Researcher: The target is an HTH Mu-type domain-containing protein from Gammaproteobacteria.

Target sequence: MKIRKEWFLAKELIHIPGFPTTSQGVNKRARLENWKKRAVAVPGARGRSFEYHIDNFPSEIQVILNESKILSIEQALTHNEHEWLTLFRALSDNEQTALLHTLRRKGIDWLLDTAK

Starting binder sequence: SFRLTFEEADNPRERLLAQGRFVLSEPSTARAYRAYARLFEEAMRRLPGPPSREMRRLLRQIRRKAREAAAQ

Predicted starting complex, target first:
């Protein structure tokens, strides 16, 4: 059963044409325009973040937010895919680069051998 | 790096171009690409001065993506 996503982090909005390109810019615009928001705890972040309700936006943006595969990727992930993405995102930028480099050179079998 | 320079740019034209390139780099539905195209065109019209050739090209490419997705 798929539930329609109605609450969005600032970083999920920065790619929409005409929007600010940083989370700080989105948060500032939301404050100035008094967007409907809620506070949330984001895993791995210190302090609280805000999510913004989809009703703040005109219908064309609502279509993007509900039909863009950019946002729907997380909604469509299997448990294992979500867990993998969570672990990968927890790595530093340097660690991510090093892991990808090693996987490209040695192939996935290298990683699978360590999983036993 | 290129991404740091882009994030530090305060030029609304460069920001819009980057947003258009991001749209083209990610898969979406036909309805989403049509909505992206309308928003991109609106943002182009709000900028001072005429749209650049690259902006017009990106808009055409987003519209092409919408047509291609609709044919799936």
């Amino acid at each position: 059963m798929k539930i329609r996503k109605e609450w969005f982090l600032a970083k999920e909005l920065i790619h929409i044409p005409g929007f600010p390109t940083t989370s700080q810019g989105v948060n500032k615009r939301a404050r100035l325009e008094n967007w409907k928001k809620r506070a949330v705890a984001v895993p791995g972040a210190r302090g609280r973040s805000f999510e913004y309700h989809i009703d703040n936006f005109p219908s064309e943006i609502q279509v993007i937010l509900n039909e863009s595969k950019i946002l729907s990727i997380e909604q469509a992930l299997t448990h294992n895919e979500h867990e993998w993405l969570t672990l990968f995102r927890a790595l530093s930028d340097n660690e991510q680069t090093a892991l990808l480099h090693t996987l490209r050179r040695k192939g996935i079998d290298w990683l699978l051998d360590t999983a036993k | 790096s290129f991404r740091l320079t882009f994030e530090e740019a305060d030029n609304p034209r460069e920001r819009l171009l980057a947003q258009g390139r991001f749209v083209l780099s990610e898969p979406s539905t036909a309805r989403a690409y049509r909505a992206y195209a309308r928003l991109f065109e609106e943002a182009m019209r709000r900028l001072p001065g005429p749209p650049s050739r690259e902006m017009r090209r990106l808009l055409r490419q987003i519209r092409r993506k919408a047509r291609e997705a609709a044919a799936q």

Modeller: All structures and binding effects here are computed predictions, not laboratory measurements.

Researcher: Is changing binder Thr29 to Ser predicted to strengthen binding?

Modeller: No, it appears comparable. Serine keeps this loop's hydrogen bond to target Glu67 and trades packing against it for a backbone hydrogen bond, so threonine's methyl seems dispensable. The starting design remains the baseline.

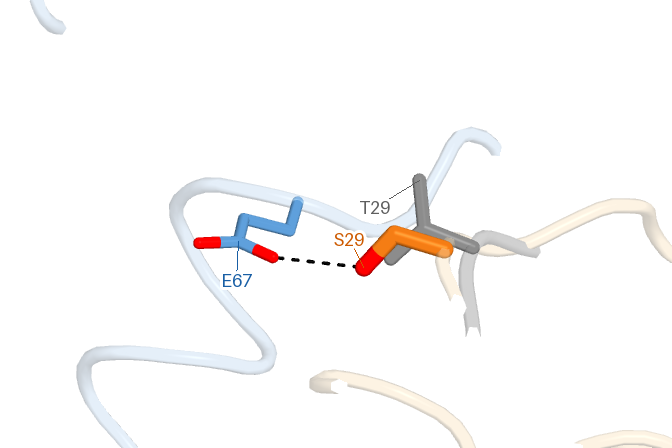
Thr29 to Ser beside target Glu67, with the old side chain gray, the new one orange and target residues blue. Each close-up shows one of several predicted models, with close polar atoms joined by dashes; the text follows the consensus of the predictions, so the two can differ.

Researcher: Would one anticipate weaker binding from Phe22 to Leu, Pro27 to Glu and Ser28 to Asp together?

Modeller: Yes, far weaker binding is anticipated. In the baseline, Phe22 rests against target His15 and Ile70, Pro27 against target Lys69, and Ser28 hydrogen-bonds to target Ser68. The variant cannot be placed reliably, and no single change can be blamed.

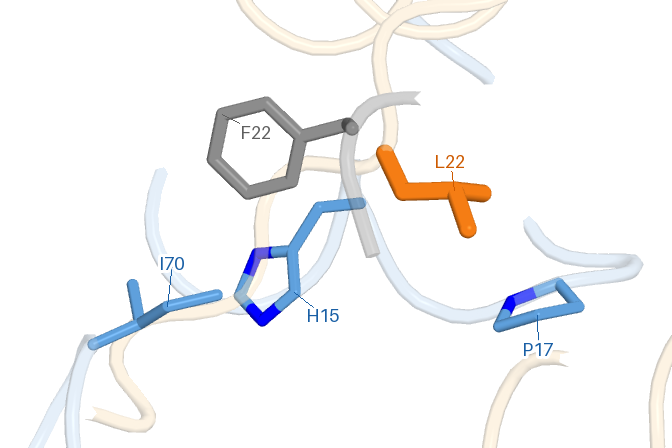
Phe22 to Leu, overlaid on the earlier pose, with target His15, Pro17 and Ile70.

Researcher: Are Leu4 to Phe, Phe22 to Ile and Ala69 to Leu likely to make the binder stickier?

Modeller: Yes, it is predicted to be stickier, and this becomes the baseline. Leu4, in the opening loop, has no stable partner, whereas phenylalanine reaches target Gly18, Pro58 and Ile61. Ile22 keeps target Ile70 but loses His15, and position 69, in the third helix, stays out of contact. Covering a nonpolar patch with the ring plausibly helps, though its contribution is not isolated.

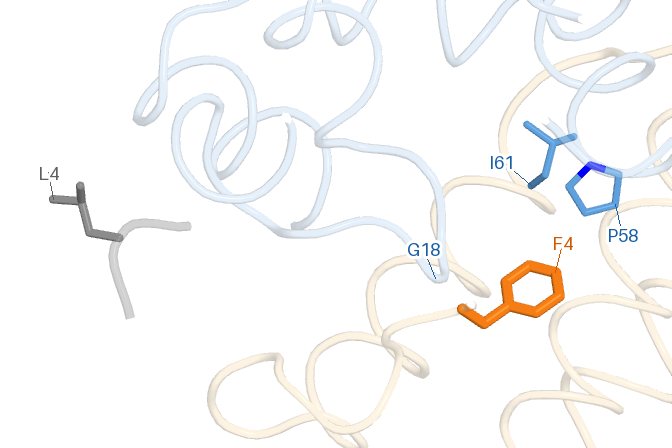
Leu4 to Phe, with the old binder overlaid on the new pose, beside target Gly18, Pro58 and Ile61.

Researcher: Verdict on Leu17 to Arg?

Modeller: Strongly detrimental, as predicted, so it is dropped. This first-helix leucine has no lasting target contact, yet the variant finds no dependable binding position. The contacts do not explain why.

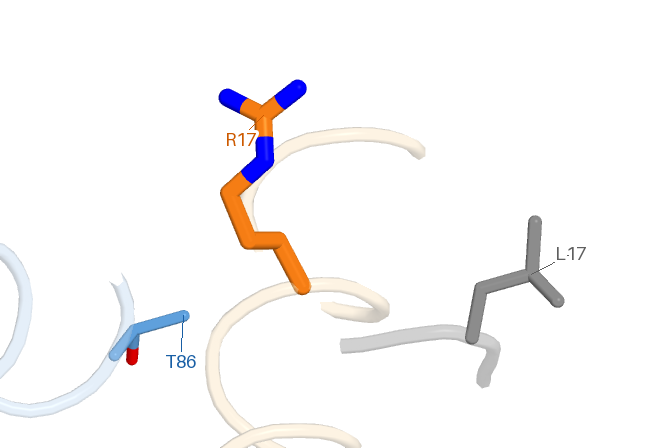
Leu17 to Arg, overlaid on the earlier pose, near target Thr86.

Researcher: Is Ile22 to Val with Ser28 to Thr predicted to bind more strongly?

Modeller: No, predicted binding is far weaker. Baseline Ile22 meets target Ile70, while Ser28 only grazes target Glu67, Ser68 and Lys69. Valine may lack reach, or threonine may crowd the loop, but the variant's placement is too uncertain to tell.

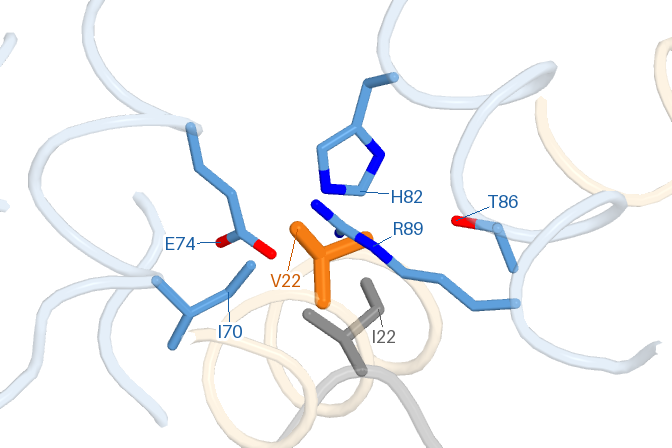
Ile22 to Val, overlaid on the earlier pose, with target Ile70, Glu74 and Arg89.

Researcher: Would one expect Phe6 to Tyr to bind less well than the baseline?

Modeller: Yes, much weaker binding is expected. Either ring in this loop lies against target Pro17 and Gly18. The added hydroxyl may be costly to bury, though the contacts reveal no clear cause.

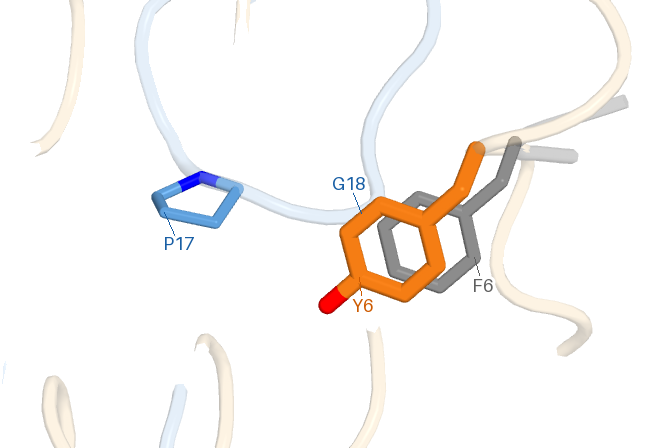
Phe6 to Tyr beside target Pro17 and Gly18.

Researcher: Is Gly20 to Ala likely to make the binder stickier?

Modeller: Yes, stickier in the prediction, and it joins the baseline. Neither residue steadily touches the target, although binder Phe40 regains contact with target Pro17. Alanine favors helices more than glycine does, so it may steady the first helix.

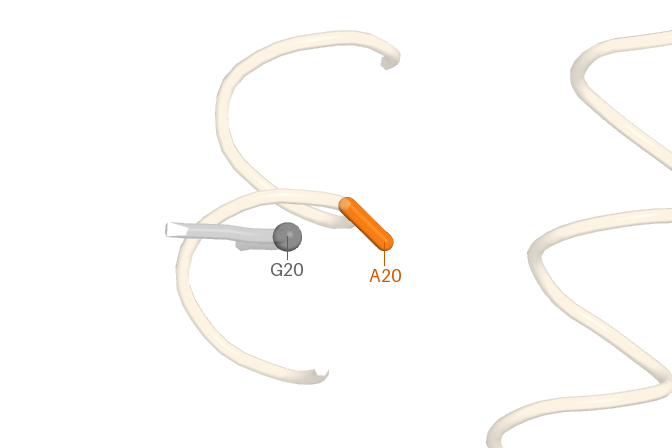
Gly20 to Ala, with no target residue close enough to draw.

Researcher: Verdict on Phe2 to Ala with Arg38 to His?

Modeller: Predicted to be very detrimental. Phe2 nestles against target Phe19, Trp35, Phe57 and Pro58. Alanine loses these contacts, neighboring loop contacts go, and the binder shifts. Second-helix position 38 still meets target Glu60, making the missing ring the likelier cause.

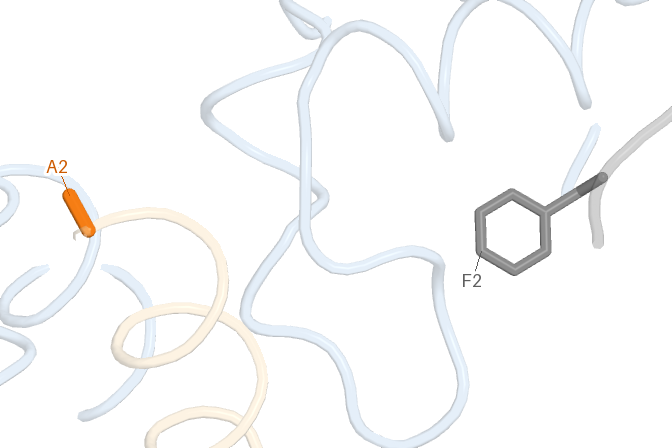
Phe2 to Ala, with the old binder overlaid on the new pose and no target residue near enough to draw.

Researcher: Is Glu26 to Met predicted to strengthen binding?

Modeller: No, modelled binding is much weaker. This loop position keeps target Ile70 and adds Ile73, while binder Arg3 loses its backbone hydrogen bond to target Glu33. Extra nonpolar contact evidently guarantees nothing, and the size of the drop is unexplained.

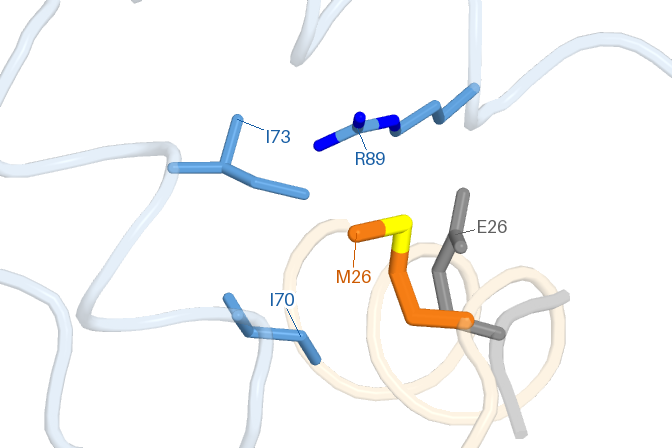
Glu26 to Met with target Ile70, Ile73 and Arg89.

Researcher: Would one anticipate weaker binding from Arg15 to Tyr?

Modeller: Yes, a large loss is anticipated. Tyrosine keeps this first-helix position against target Thr21 but loses arginine's hydrogen bond to the backbone of target Ile14. Binder Tyr36 also loses its bond to target Ser68, and Leu39 its contact with target Ile64, suggesting a wider disturbance.

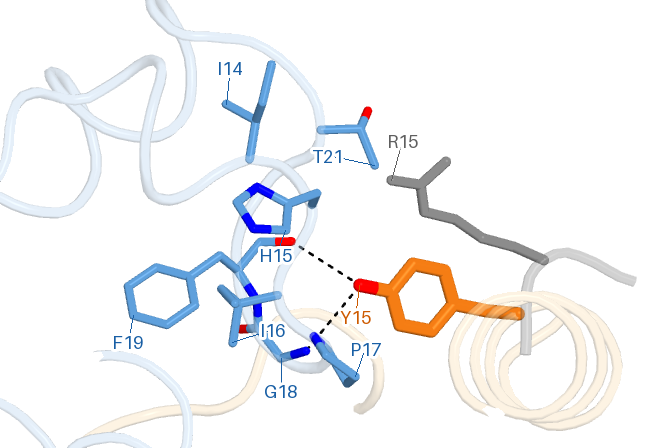
Arg15 to Tyr near target Ile14 and Thr21.

Researcher: Is Ser28 to Asp alone likely to make the binder stickier?

Modeller: No, it is predicted to be far less sticky. Serine just brushes target Glu67 and Ser68, and the variant has no trustworthy placement. A larger, negative side chain may crowd this spot or repel that glutamate.

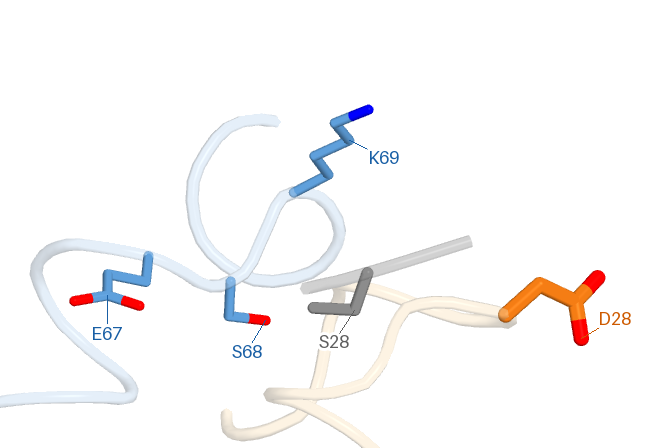
Ser28 to Asp, overlaid on the earlier pose, with target Glu67, Ser68 and Lys69.

Researcher: Verdict on Phe4 to Ile with Tyr36 to Ala?

Modeller: Strongly detrimental in the prediction. The pair removes the ring covering target Gly18, Pro58 and Ile61, plus a second-helix tyrosine that contacts target Pro17 and Ile64 and hydrogen-bonds to Ser68. No reliable complex emerges, and either loss could be responsible.

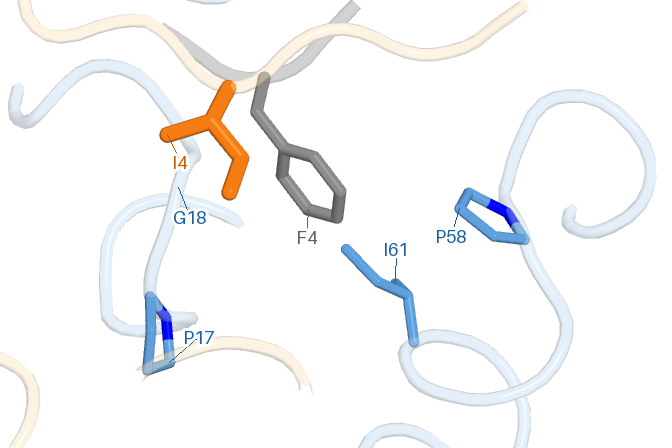
Phe4 to Ile with target Pro17, Gly18, Pro58 and Ile61.

Researcher: Is the Gln19 to Met variant predicted to bind more strongly?

Modeller: No, it appears comparable, so the baseline keeps glutamine. Both side chains reach from the first helix to target Pro17, suggesting that packing matters more here than a polar tip.

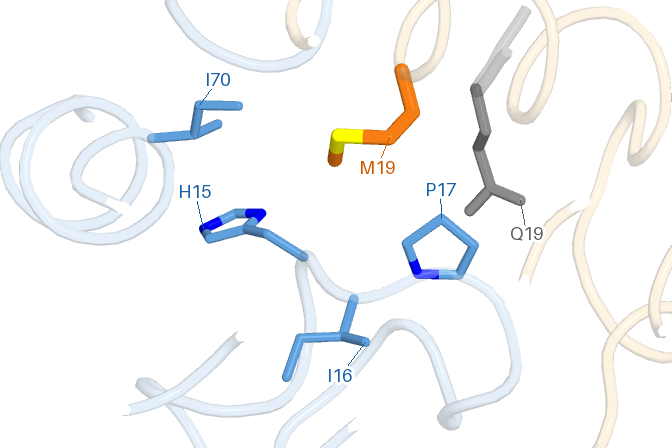
Gln19 to Met near target His15, Ile16 and Pro17.

Researcher: Would one expect Phe2 to Ile with Glu8 to Ser to bind less well?

Modeller: Yes, far weaker binding is expected. Isoleucine fails to hold the target's aromatic patch, serine loses Glu8's salt bridge to target Arg29, and the binder moves. Both loop changes may contribute.

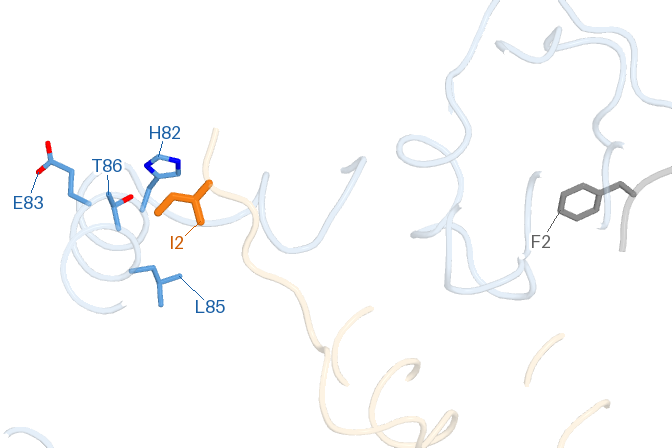
Phe2 to Ile, with the old binder overlaid on the new pose, near target His82, Glu83, Leu85 and Thr86.

Researcher: Are Phe2 to Tyr and Phe4 to Leu likely to make the binder stickier?

Modeller: No, it is predicted to be less sticky. Tyr2 retains target Phe19, Trp35 and Phe57 and hydrogen-bonds to the backbone of target Gly18. Leu4 retains target Gly18 and Ile61, but both positions lose target Pro58. Keeping a ring at position 2 may explain why this setback is milder.

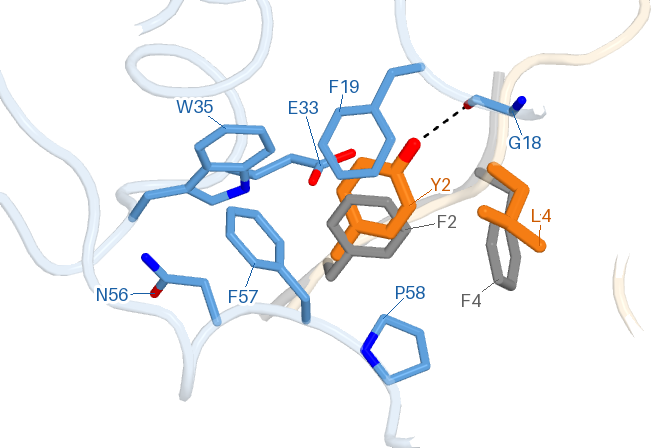
Phe2 to Tyr and Phe4 to Leu with target Gly18, Phe19, Trp35, Phe57 and Pro58.

Researcher: Verdict on Leu17 to Arg with Glu26 to Gly?

Modeller: Predicted to be beneficial, and both enter the baseline. Arg17 has no stable target partner and Gly26 only skims target Ile70, but binder Arg21 now engages target Arg89, and Ile22 reaches target Glu74. A more flexible loop may let the first helix settle there. Since Arg17 alone fares badly on an earlier baseline, its effect seems to depend on Gly26, Ala20 or both.

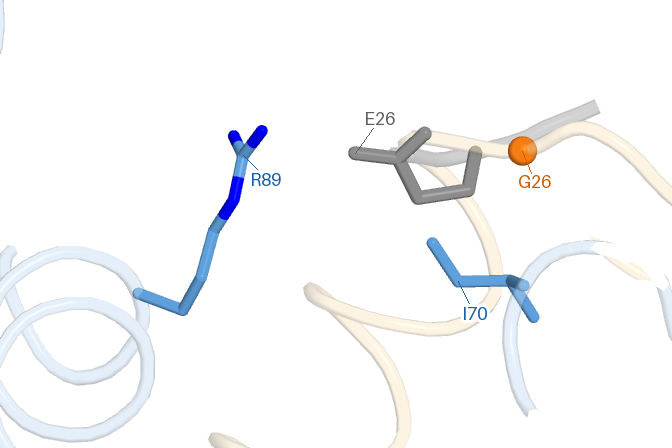
Glu26 to Gly with target Ile70 and Arg89.

Researcher: Are Phe2 to Glu, Arg21 to Asp and Ala35 to Ile together predicted to strengthen binding?

Modeller: No, computed binding is far weaker. Charged Glu2 leaves the aromatic patch, Asp21 loses the packing and hydrogen bond to target Arg89, and the binder shifts. Second-helix Ile35 keeps alanine's partners, target Glu60, Val63 and Ile64, so the other changes are likelier culprits.

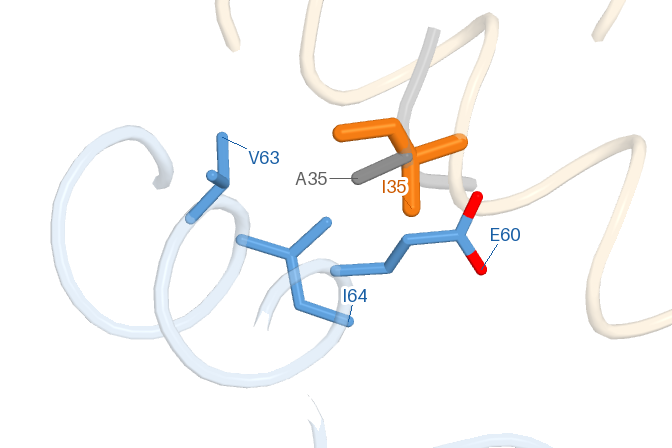
Ala35 to Ile with target Glu60, Val63 and Ile64.

Researcher: Would one anticipate weaker binding from Ser28 to Trp?

Modeller: Yes, much weaker binding is anticipated. Serine's hydrogen bond to target Ser68 gives way to packing against target Pro17 and Ile64. The binder is displaced and its Arg3, Phe4 and Phe6 lose contacts, suggesting that tryptophan is too bulky here.

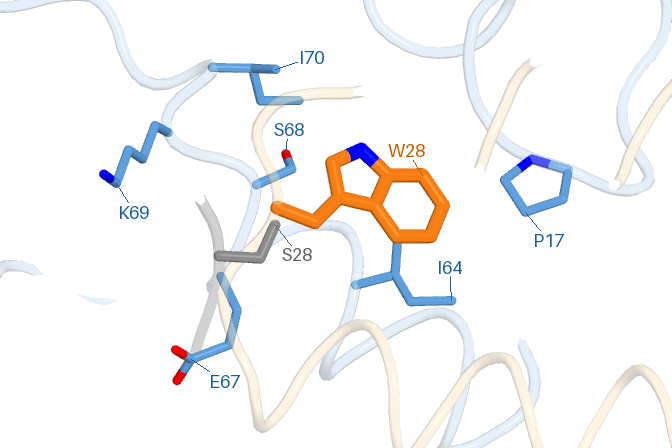
Ser28 to Trp with target Pro17, Ile64 and Ser68.

Researcher: Which design is best overall?

Modeller: The one carrying Leu4 to Phe, Leu17 to Arg, Gly20 to Ala, Phe22 to Ile, Glu26 to Gly and Ala69 to Leu. It is predicted to bind far better than the start, with a confidently modelled interface.

Final sequence: SFRFTFEEADNPRERLRAQARIVLSGPSTARAYRAYARLFEEAMRRLPGPPSREMRRLLRQIRRKARELAAQ

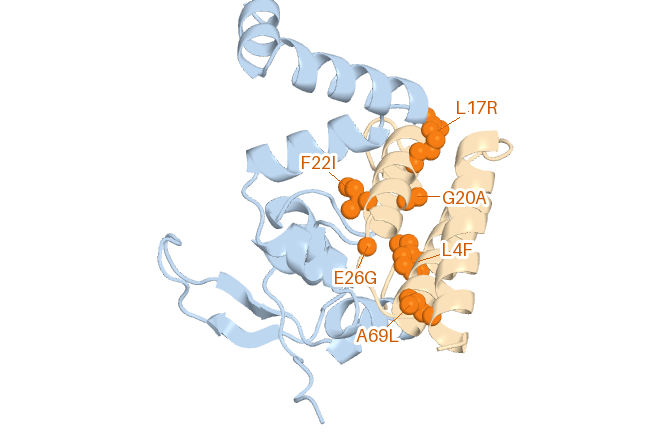
The final complex, with the target pale blue, the binder pale orange and side chains that differ from the start as orange spheres.

Researcher: What does this target want from a binder?

Modeller: The predictions favor phenylalanines in the opening loop: Phe2 on target Phe19, Trp35, Phe57 and Pro58, Phe4 on target Gly18 and Ile61, and Phe6 on target Pro17 and Gly18. Between them, Thr5 hydrogen-bonds to the target backbone.

In the first helix, they favor Arg15 by target Thr21, helix-forming Ala20, Arg21 at target Arg89 and nonpolar Ile22 on target Ile70. The next loop suits small residues, with Gly26 (tested only alongside Arg17) and Ser28 bonding to target Ser68. In the second helix, Ala35, Tyr36 and Leu39 cover target Ile64 while Arg31 pairs with target Glu67, though none is tested alone.

Ser29 and Met19 appear tolerated. The predictions disfavor Tyr6, Tyr15, Met26 and an acidic or bulky residue at position 28, and every combination that removes the ring at position 2 fares far worse.